The target was a DUF4426 domain-containing protein from Gammaproteobacteria.

Target sequence: MNPAPVTRKLAGVMLALVLCQFGQAEQSVEVGGYTVHYSVVPSTFLQPSVAARHNIVRANNRAVITIAARHERSMKPPSQISGSFTNLLSQKIALEFKQIVEGDARYFIAAFLYTSEEPLTFRIQLHLADGPKSVTFKQAVYAL

Starting nanobody (VHH), numbered sequentially along the chain: EVQLVESGGGLVQAGGSLRLSCVASGIDVSESMMAWYRQPPGNERDWVATISSAETYYADSVKGRFTVSRDNAKNTLYLQMNSLEPEDTATYYCWDSSGDIWGQGTLVTVSS

All structures and binding changes described here were computed with a predictive model, and none was measured at the bench.

The first candidate carried p.Ser52Thr/p.Ser98Gln. In the starting nanobody, Ser52 of CDR2 formed a hydrogen bond with the target's Gln80, while Ser98 of CDR3 only grazed the target's Arg123. Computed binding was essentially unchanged, and the starting design was kept. Thr52 rested against Gln80 without the hydrogen bond, and Gln98 made only faint contact with the target's Lys92. Neither polar replacement appeared to add much to the interface, although their separate effects could not be distinguished.

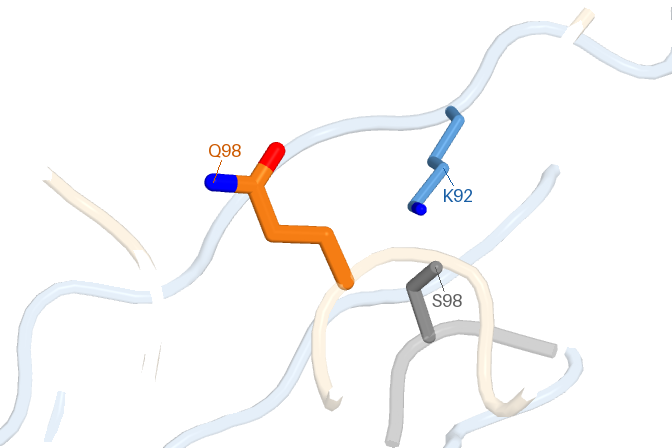
The p.Ser98Gln site beside target Lys92, with the old side chain in gray, the new one in orange and the target in blue. Each close-up shows one of several predicted models, with close polar atoms joined by dashes; the text goes by what most predictions agree on, which may be fewer bonds.

The next candidate, p.Glu55His, changed a CDR2 residue that lay at the very edge of contact with the target's Gln80. It ranked about level with the starting design and was not adopted. His55 was just as peripheral as the glutamate had been. Exchanging a negative charge for an imidazole ring probably mattered little because neither side chain engaged the target closely.

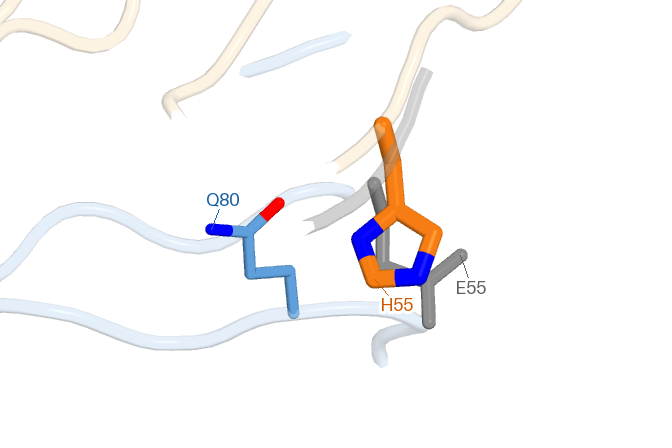
The p.Glu55His substitution, shown with target Gln80.

The substitution p.Thr50Ser removed a methyl group from a CDR2 residue that both lay against the target's His127 and formed a hydrogen bond with it. By the model, this candidate was about as likely to bind as the starting design, which stayed in place. Ser50 preserved the hydrogen bond and now rested on the target's Pro132, while the binder's Asp100 picked up a contact with the target's Ser134. Serine and threonine both offer a hydroxyl group, so the result suggested that the methyl was dispensable when the polar interaction survived.

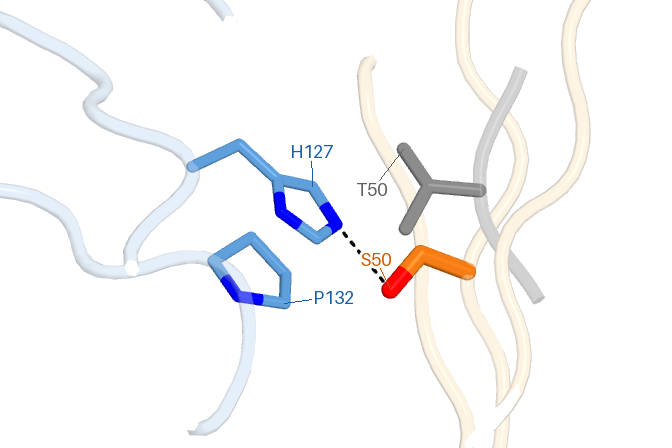
The p.Thr50Ser substitution, shown with target His127 and Pro132.

In p.Tyr57Arg, a positively charged side chain replaced a CDR2 tyrosine that covered the target's Ser79, Gln80 and His127 and was hydrogen-bonded to Gln80. The candidate underperformed in silico and was set aside. The model could not place it on the target with confidence, so no new contacts could be read. One plausible explanation was that a flexible, strongly hydrated arginine made a poor cover for a patch that had accommodated a largely nonpolar ring.

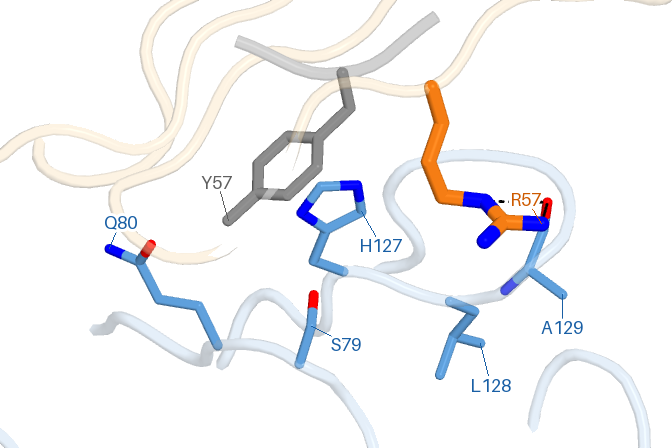
The p.Tyr57Arg substitution, shown with target Ser79, Gln80, His127, Leu128 and Ala129.

The candidate p.Ser98Trp put a large aromatic side chain in CDR3, where the serine had scarcely reached the target's Arg123. Computed binding went up, and this became the best design so far. Trp98 lay across the target's Lys92, Ile93 and Ala94 and made a backbone hydrogen bond to Lys92. Elsewhere, the binder's Asp100 settled against Arg123 and formed a salt bridge with it, although its Tyr57 lost the hydrogen bond to the target's Gln80. The broad indole ring probably helped by covering a stretch of strand that serine was too small to reach, and it may also have steadied CDR3 so that Asp100 met its partner.

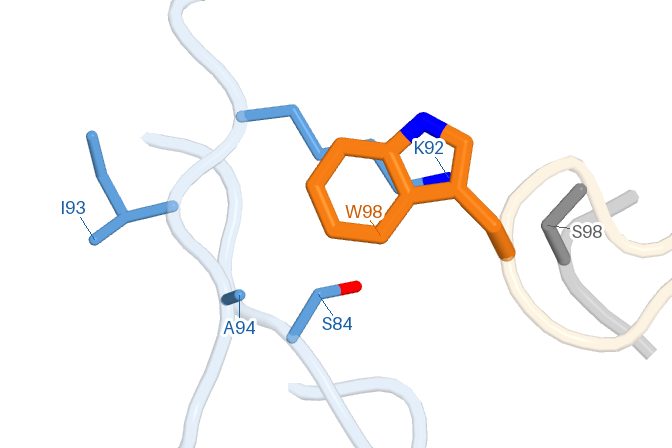
The p.Ser98Trp substitution, shown with target Ser84, Lys92, Ile93 and Ala94.

With Trp98 carried forward, p.Tyr57Met replaced the CDR2 tyrosine, which in this design rested on the target's Ser79 and His127. The substitution was expected neither to help nor to hurt appreciably, and tyrosine was retained. Met57 kept the contact with His127 and touched the target's Gln80 in place of Ser79. An aromatic ring therefore seemed unnecessary here. Taken with the arginine result, this suggested that the position suited a sizable, uncharged side chain with a good deal of nonpolar surface.

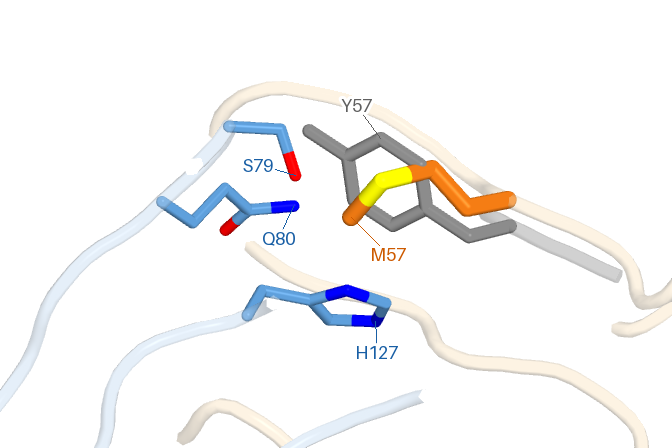
The p.Tyr57Met substitution, shown with target Ser79, Gln80 and His127.

The candidate p.Ser97Ala/p.Gly99Gln altered the CDR3 residues on either side of Trp98. Ser97 had leaned on the target's Gln125, and Gly99 had only brushed the target's Lys92. The pair ranked lower than the best design so far and was dropped. Ala97 still touched Gln125 and made a backbone hydrogen bond to the target's Ser134, whereas Gln99 hardly reached the target's Arg123. The binder's Trp95 gained contacts with target Lys133 and Ser134. However, Trp98 lost its backbone hydrogen bond to Lys92, Asp100 no longer lay snugly against Arg123, and Tyr57 left the target's Ser79.

These scattered changes suggested that the loop had shifted. Glycine permits backbone angles that other residues disfavor, so its loss may have been responsible, but the loss of the serine hydroxyl could also have contributed.

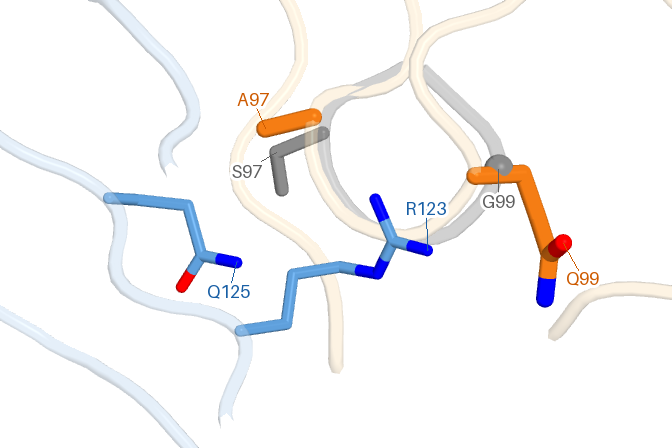
The p.Ser97Ala/p.Gly99Gln substitutions with target Arg123 and Gln125, the earlier binder being superimposed on the new pose.

The substitution p.Met33Asp introduced a short acidic side chain into CDR1, where methionine had rested on the target's Gln80. By the model, the candidate was much less likely to bind, and it was discarded. No reliable arrangement of the complex emerged. Aspartate lacks the reach and nonpolar surface of methionine, and its carboxylate is costly to remove from water without a compensating partner. Either property could have made it a poor fit for this part of the target.

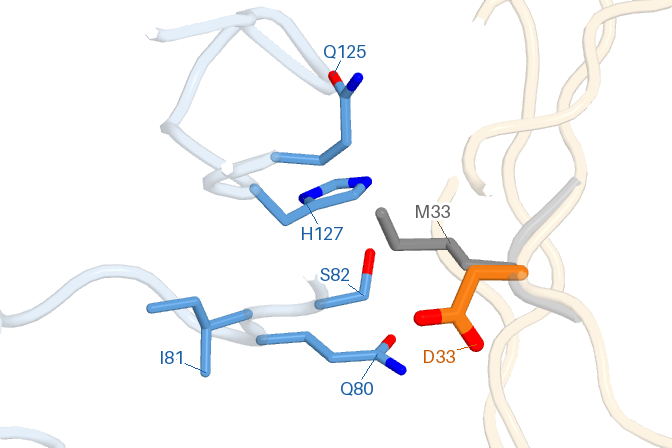
The p.Met33Asp variant superimposed on the earlier design's pose, with target Gln80, Ile81, Ser82, Gln125 and His127.

In p.Ser97Ile/p.Trp98Tyr, adjacent CDR3 residues changed together. Ser97 had touched the target's Gln125, while Trp98 had covered the target's Lys92, Ile93 and Ala94 and made a backbone hydrogen bond to Lys92. Computed binding fell sharply, so both residues were kept as they had been. The position of this candidate on the target was too uncertain for its contacts to be interpreted. A bulky, branched isoleucine may have crowded the space that serine occupied, or tyrosine may have failed to reproduce the fit of the larger indole. The pair did not reveal which mattered more.

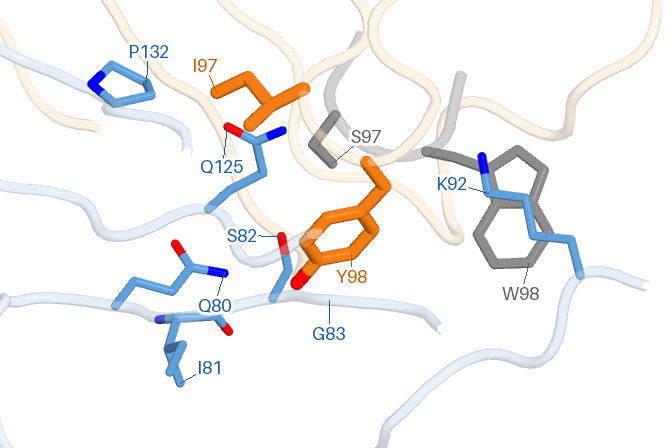
The p.Ser97Ile/p.Trp98Tyr variant superimposed on the earlier design's pose, with target Gln80, Ile81, Ser82, Gly83, Lys92, Gln125 and Pro132.

The candidate p.Ala54Gly/p.Asp100Glu combined substitutions in CDR2 and CDR3. Ala54 had no consistent contact with the target, whereas Asp100 lay against the target's Arg123 in a salt bridge. It outperformed the best design so far by a wide margin in silico and took its place, with both substitutions carried forward. Glu100 kept its interactions with Arg123 and added hydrogen bonds to the target's Gln125 and Ser134. The binder's Met33 also spread onto target Ile81, Ser82 and His127, while Gly54 stayed clear of the target.

The extra methylene of glutamate plausibly allowed the same negative charge to reach more polar partners. The contacts thus pointed toward position 100, but neither substitution was tried alone, and an effect of glycine on the shape of CDR2 remained possible.

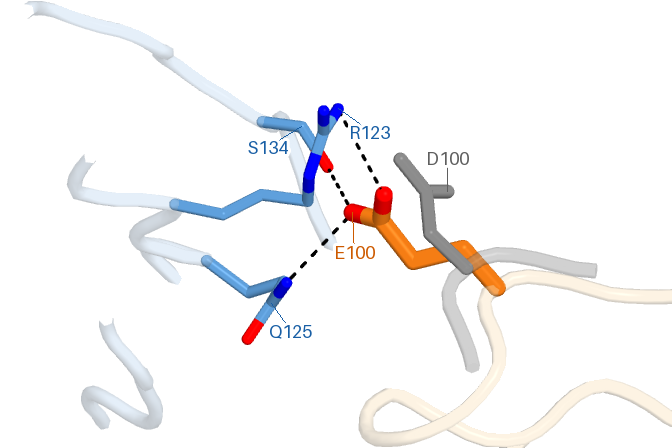
The p.Asp100Glu substitution, shown with target Arg123, Gln125 and Ser134.

On this background, p.Ser52Phe/p.Trp98Ser enlarged a CDR2 residue and restored the original serine in CDR3. Ser52 had rested on the target's Gln80, and Trp98 had spanned the target's Lys92, Ile93 and Ala94, with a backbone hydrogen bond to Lys92. The combination was expected to hurt binding and was not kept. Phe52 touched Gln80 and the target's Ser82, but the binder's Met33 lost its contact with Ser82 and its Tyr57 lost a hydrogen bond to Gln80. Ser98 made backbone hydrogen bonds to target Lys92 and Arg123 without covering the strand as tryptophan had. The decline was consistent with the earlier benefit of the indole ring, although phenylalanine may also have disturbed its neighbors.

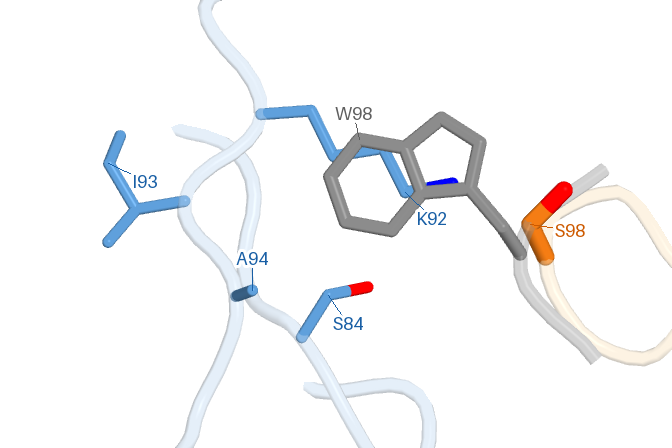
The p.Trp98Ser substitution, shown with target Ser84, Lys92, Ile93 and Ala94.

The candidate p.Ser53Asp/p.Glu100Asn added a negative charge to CDR2 and removed one from CDR3. Ser53 had only skimmed the target's Gln80, while Glu100 had formed a salt bridge with the target's Arg123 and hydrogen bonds with its Gln125 and Ser134. This candidate ranked far lower than the best design so far and was rejected. Asp53 remained peripheral, and Asn100 made only a glancing contact with Arg123. The binder also lost the hydrogen bond from Tyr57 to Gln80 and a backbone hydrogen bond from Ser97 to Gln125. Being shorter and neutral, asparagine offered neither the reach nor the charge of glutamate. That was the likelier cause, though a contribution from Asp53 could not be excluded.

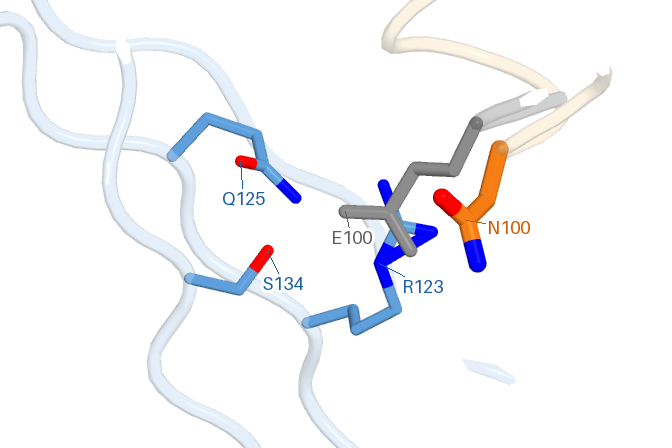
The p.Glu100Asn substitution, shown with target Arg123, Gln125 and Ser134.

The substitution p.Thr50Pro replaced the CDR2 threonine that lay against the target's His127 and was hydrogen-bonded to it. Computed binding dropped steeply, and threonine was retained. The model found no dependable placement for this candidate. Unlike the tolerated serine, proline had no hydroxyl to offer His127. It also lacks a backbone amide hydrogen and restricts the chain, so it may have distorted the base of CDR2.

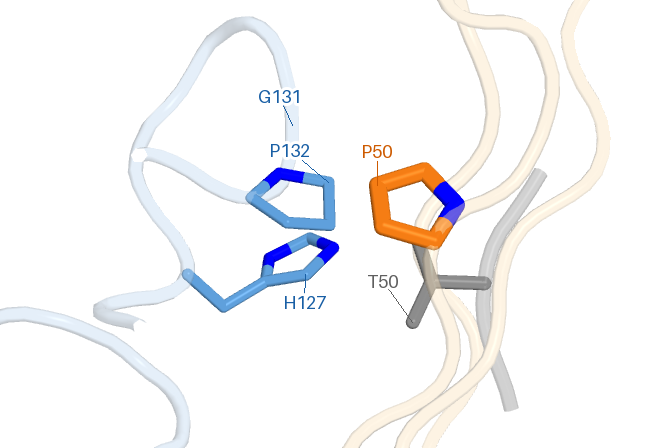
The p.Thr50Pro variant superimposed on the earlier design's pose, with target His127, Gly131 and Pro132.

In p.Tyr57Gln/p.Ser97Gly, both CDR2 and CDR3 were changed. Tyr57 had covered the target's Ser79, Gln80 and His127, with a hydrogen bond to Gln80. Ser97 had rested on the target's Gln125 and made a backbone hydrogen bond to it. The candidate underperformed badly in silico and was not carried forward. Its predicted complex was too uncertain to yield contacts. Glutamine resembles the tolerated methionine in size but is much more polar, while a glycine at position 97 could have made CDR3 too flexible. Either substitution, or both, might have caused the decline.

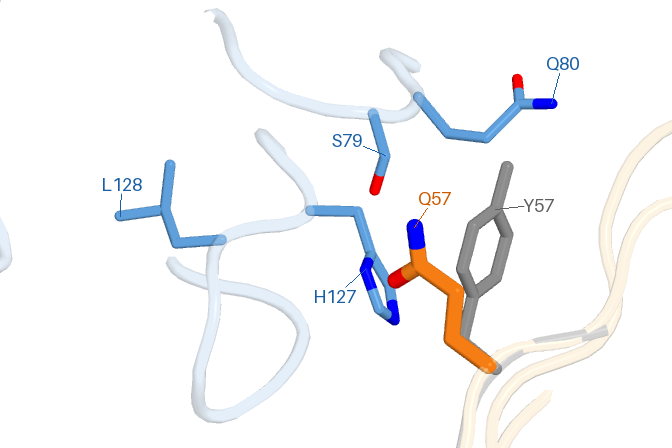
The p.Tyr57Gln site, superimposed on the earlier design's pose, with target Ser79, Gln80, His127 and Leu128.

The candidate p.Met33Thr/p.Tyr57Thr placed threonine in both CDR1 and CDR2. Met33 had by now come to touch the target's Gln80, Ile81, Ser82, His127 and Pro132, and Tyr57 lay over Ser79, Gln80 and His127, hydrogen-bonded to Gln80. The model judged this candidate far less likely to bind, and it was set aside. It could not be positioned convincingly on the target. Shortening both side chains probably left the surface around Gln80 and His127 poorly covered, although the loss could not be divided between them.

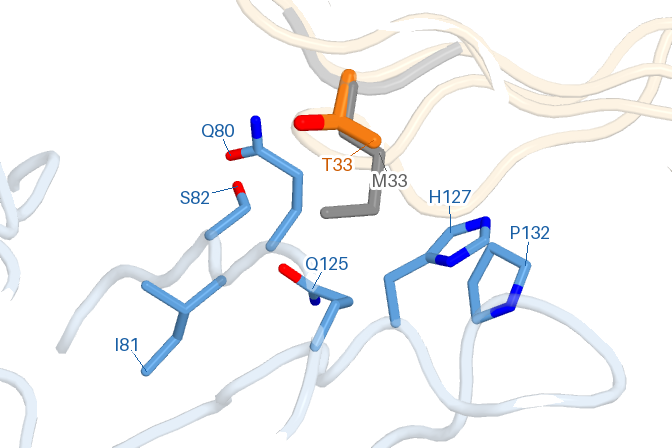
The p.Met33Thr site, superimposed on the earlier design's pose, with target Gln80, Ile81, Ser82, Gln125, His127 and Pro132.

The best design overall carried p.Ala54Gly/p.Ser98Trp/p.Asp100Glu. It ranked far higher than the starting nanobody, and its interface was predicted with confidence.

Final nanobody sequence: EVQLVESGGGLVQAGGSLRLSCVASGIDVSESMMAWYRQPPGNERDWVATISSGETYYADSVKGRFTVSRDNAKNTLYLQMNSLEPEDTATYYCWDSWGEIWGQGTLVTVSS

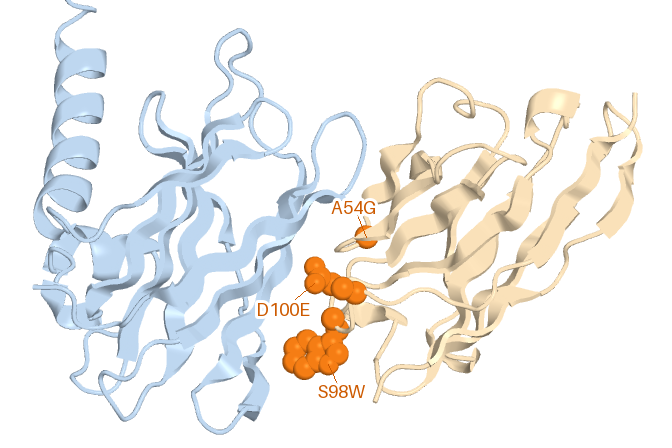
The whole final complex, with the target in pale blue, the binder in pale orange and the side chains that differ from the start as orange spheres.

For this target, the predictions favored broad nonpolar coverage of its strands together with a well-placed negative charge. In CDR3, they favored tryptophan at binder position 98, lying over target Lys92, Ile93 and Ala94, which was the only gain traced to a single substitution. They also favored glutamate at position 100, long enough to pair with target Arg123 while reaching Gln125 and Ser134, although it arrived together with Gly54. Ser97 and Gly99 seemed best left alone, with the caveat that they were only changed alongside other residues.

Around target Gln80 and His127, the predictions favored methionine at binder position 33, a sizable uncharged residue such as tyrosine or methionine at 57, and a small hydroxyl-bearing residue at 50. The binder's Trp47 rested on target His127 and the Asp130 to Pro132 segment, and its Trp95 on target Gln125 and Pro132, but neither tryptophan was varied. Peripheral position 55 accepted histidine without predicted gain. The clearest things to avoid were aspartate at 33, arginine at 57 and proline at 50. Paired substitutions further argued against shrinking the side chains at 33, 57 and 98 or giving up the charge at 100.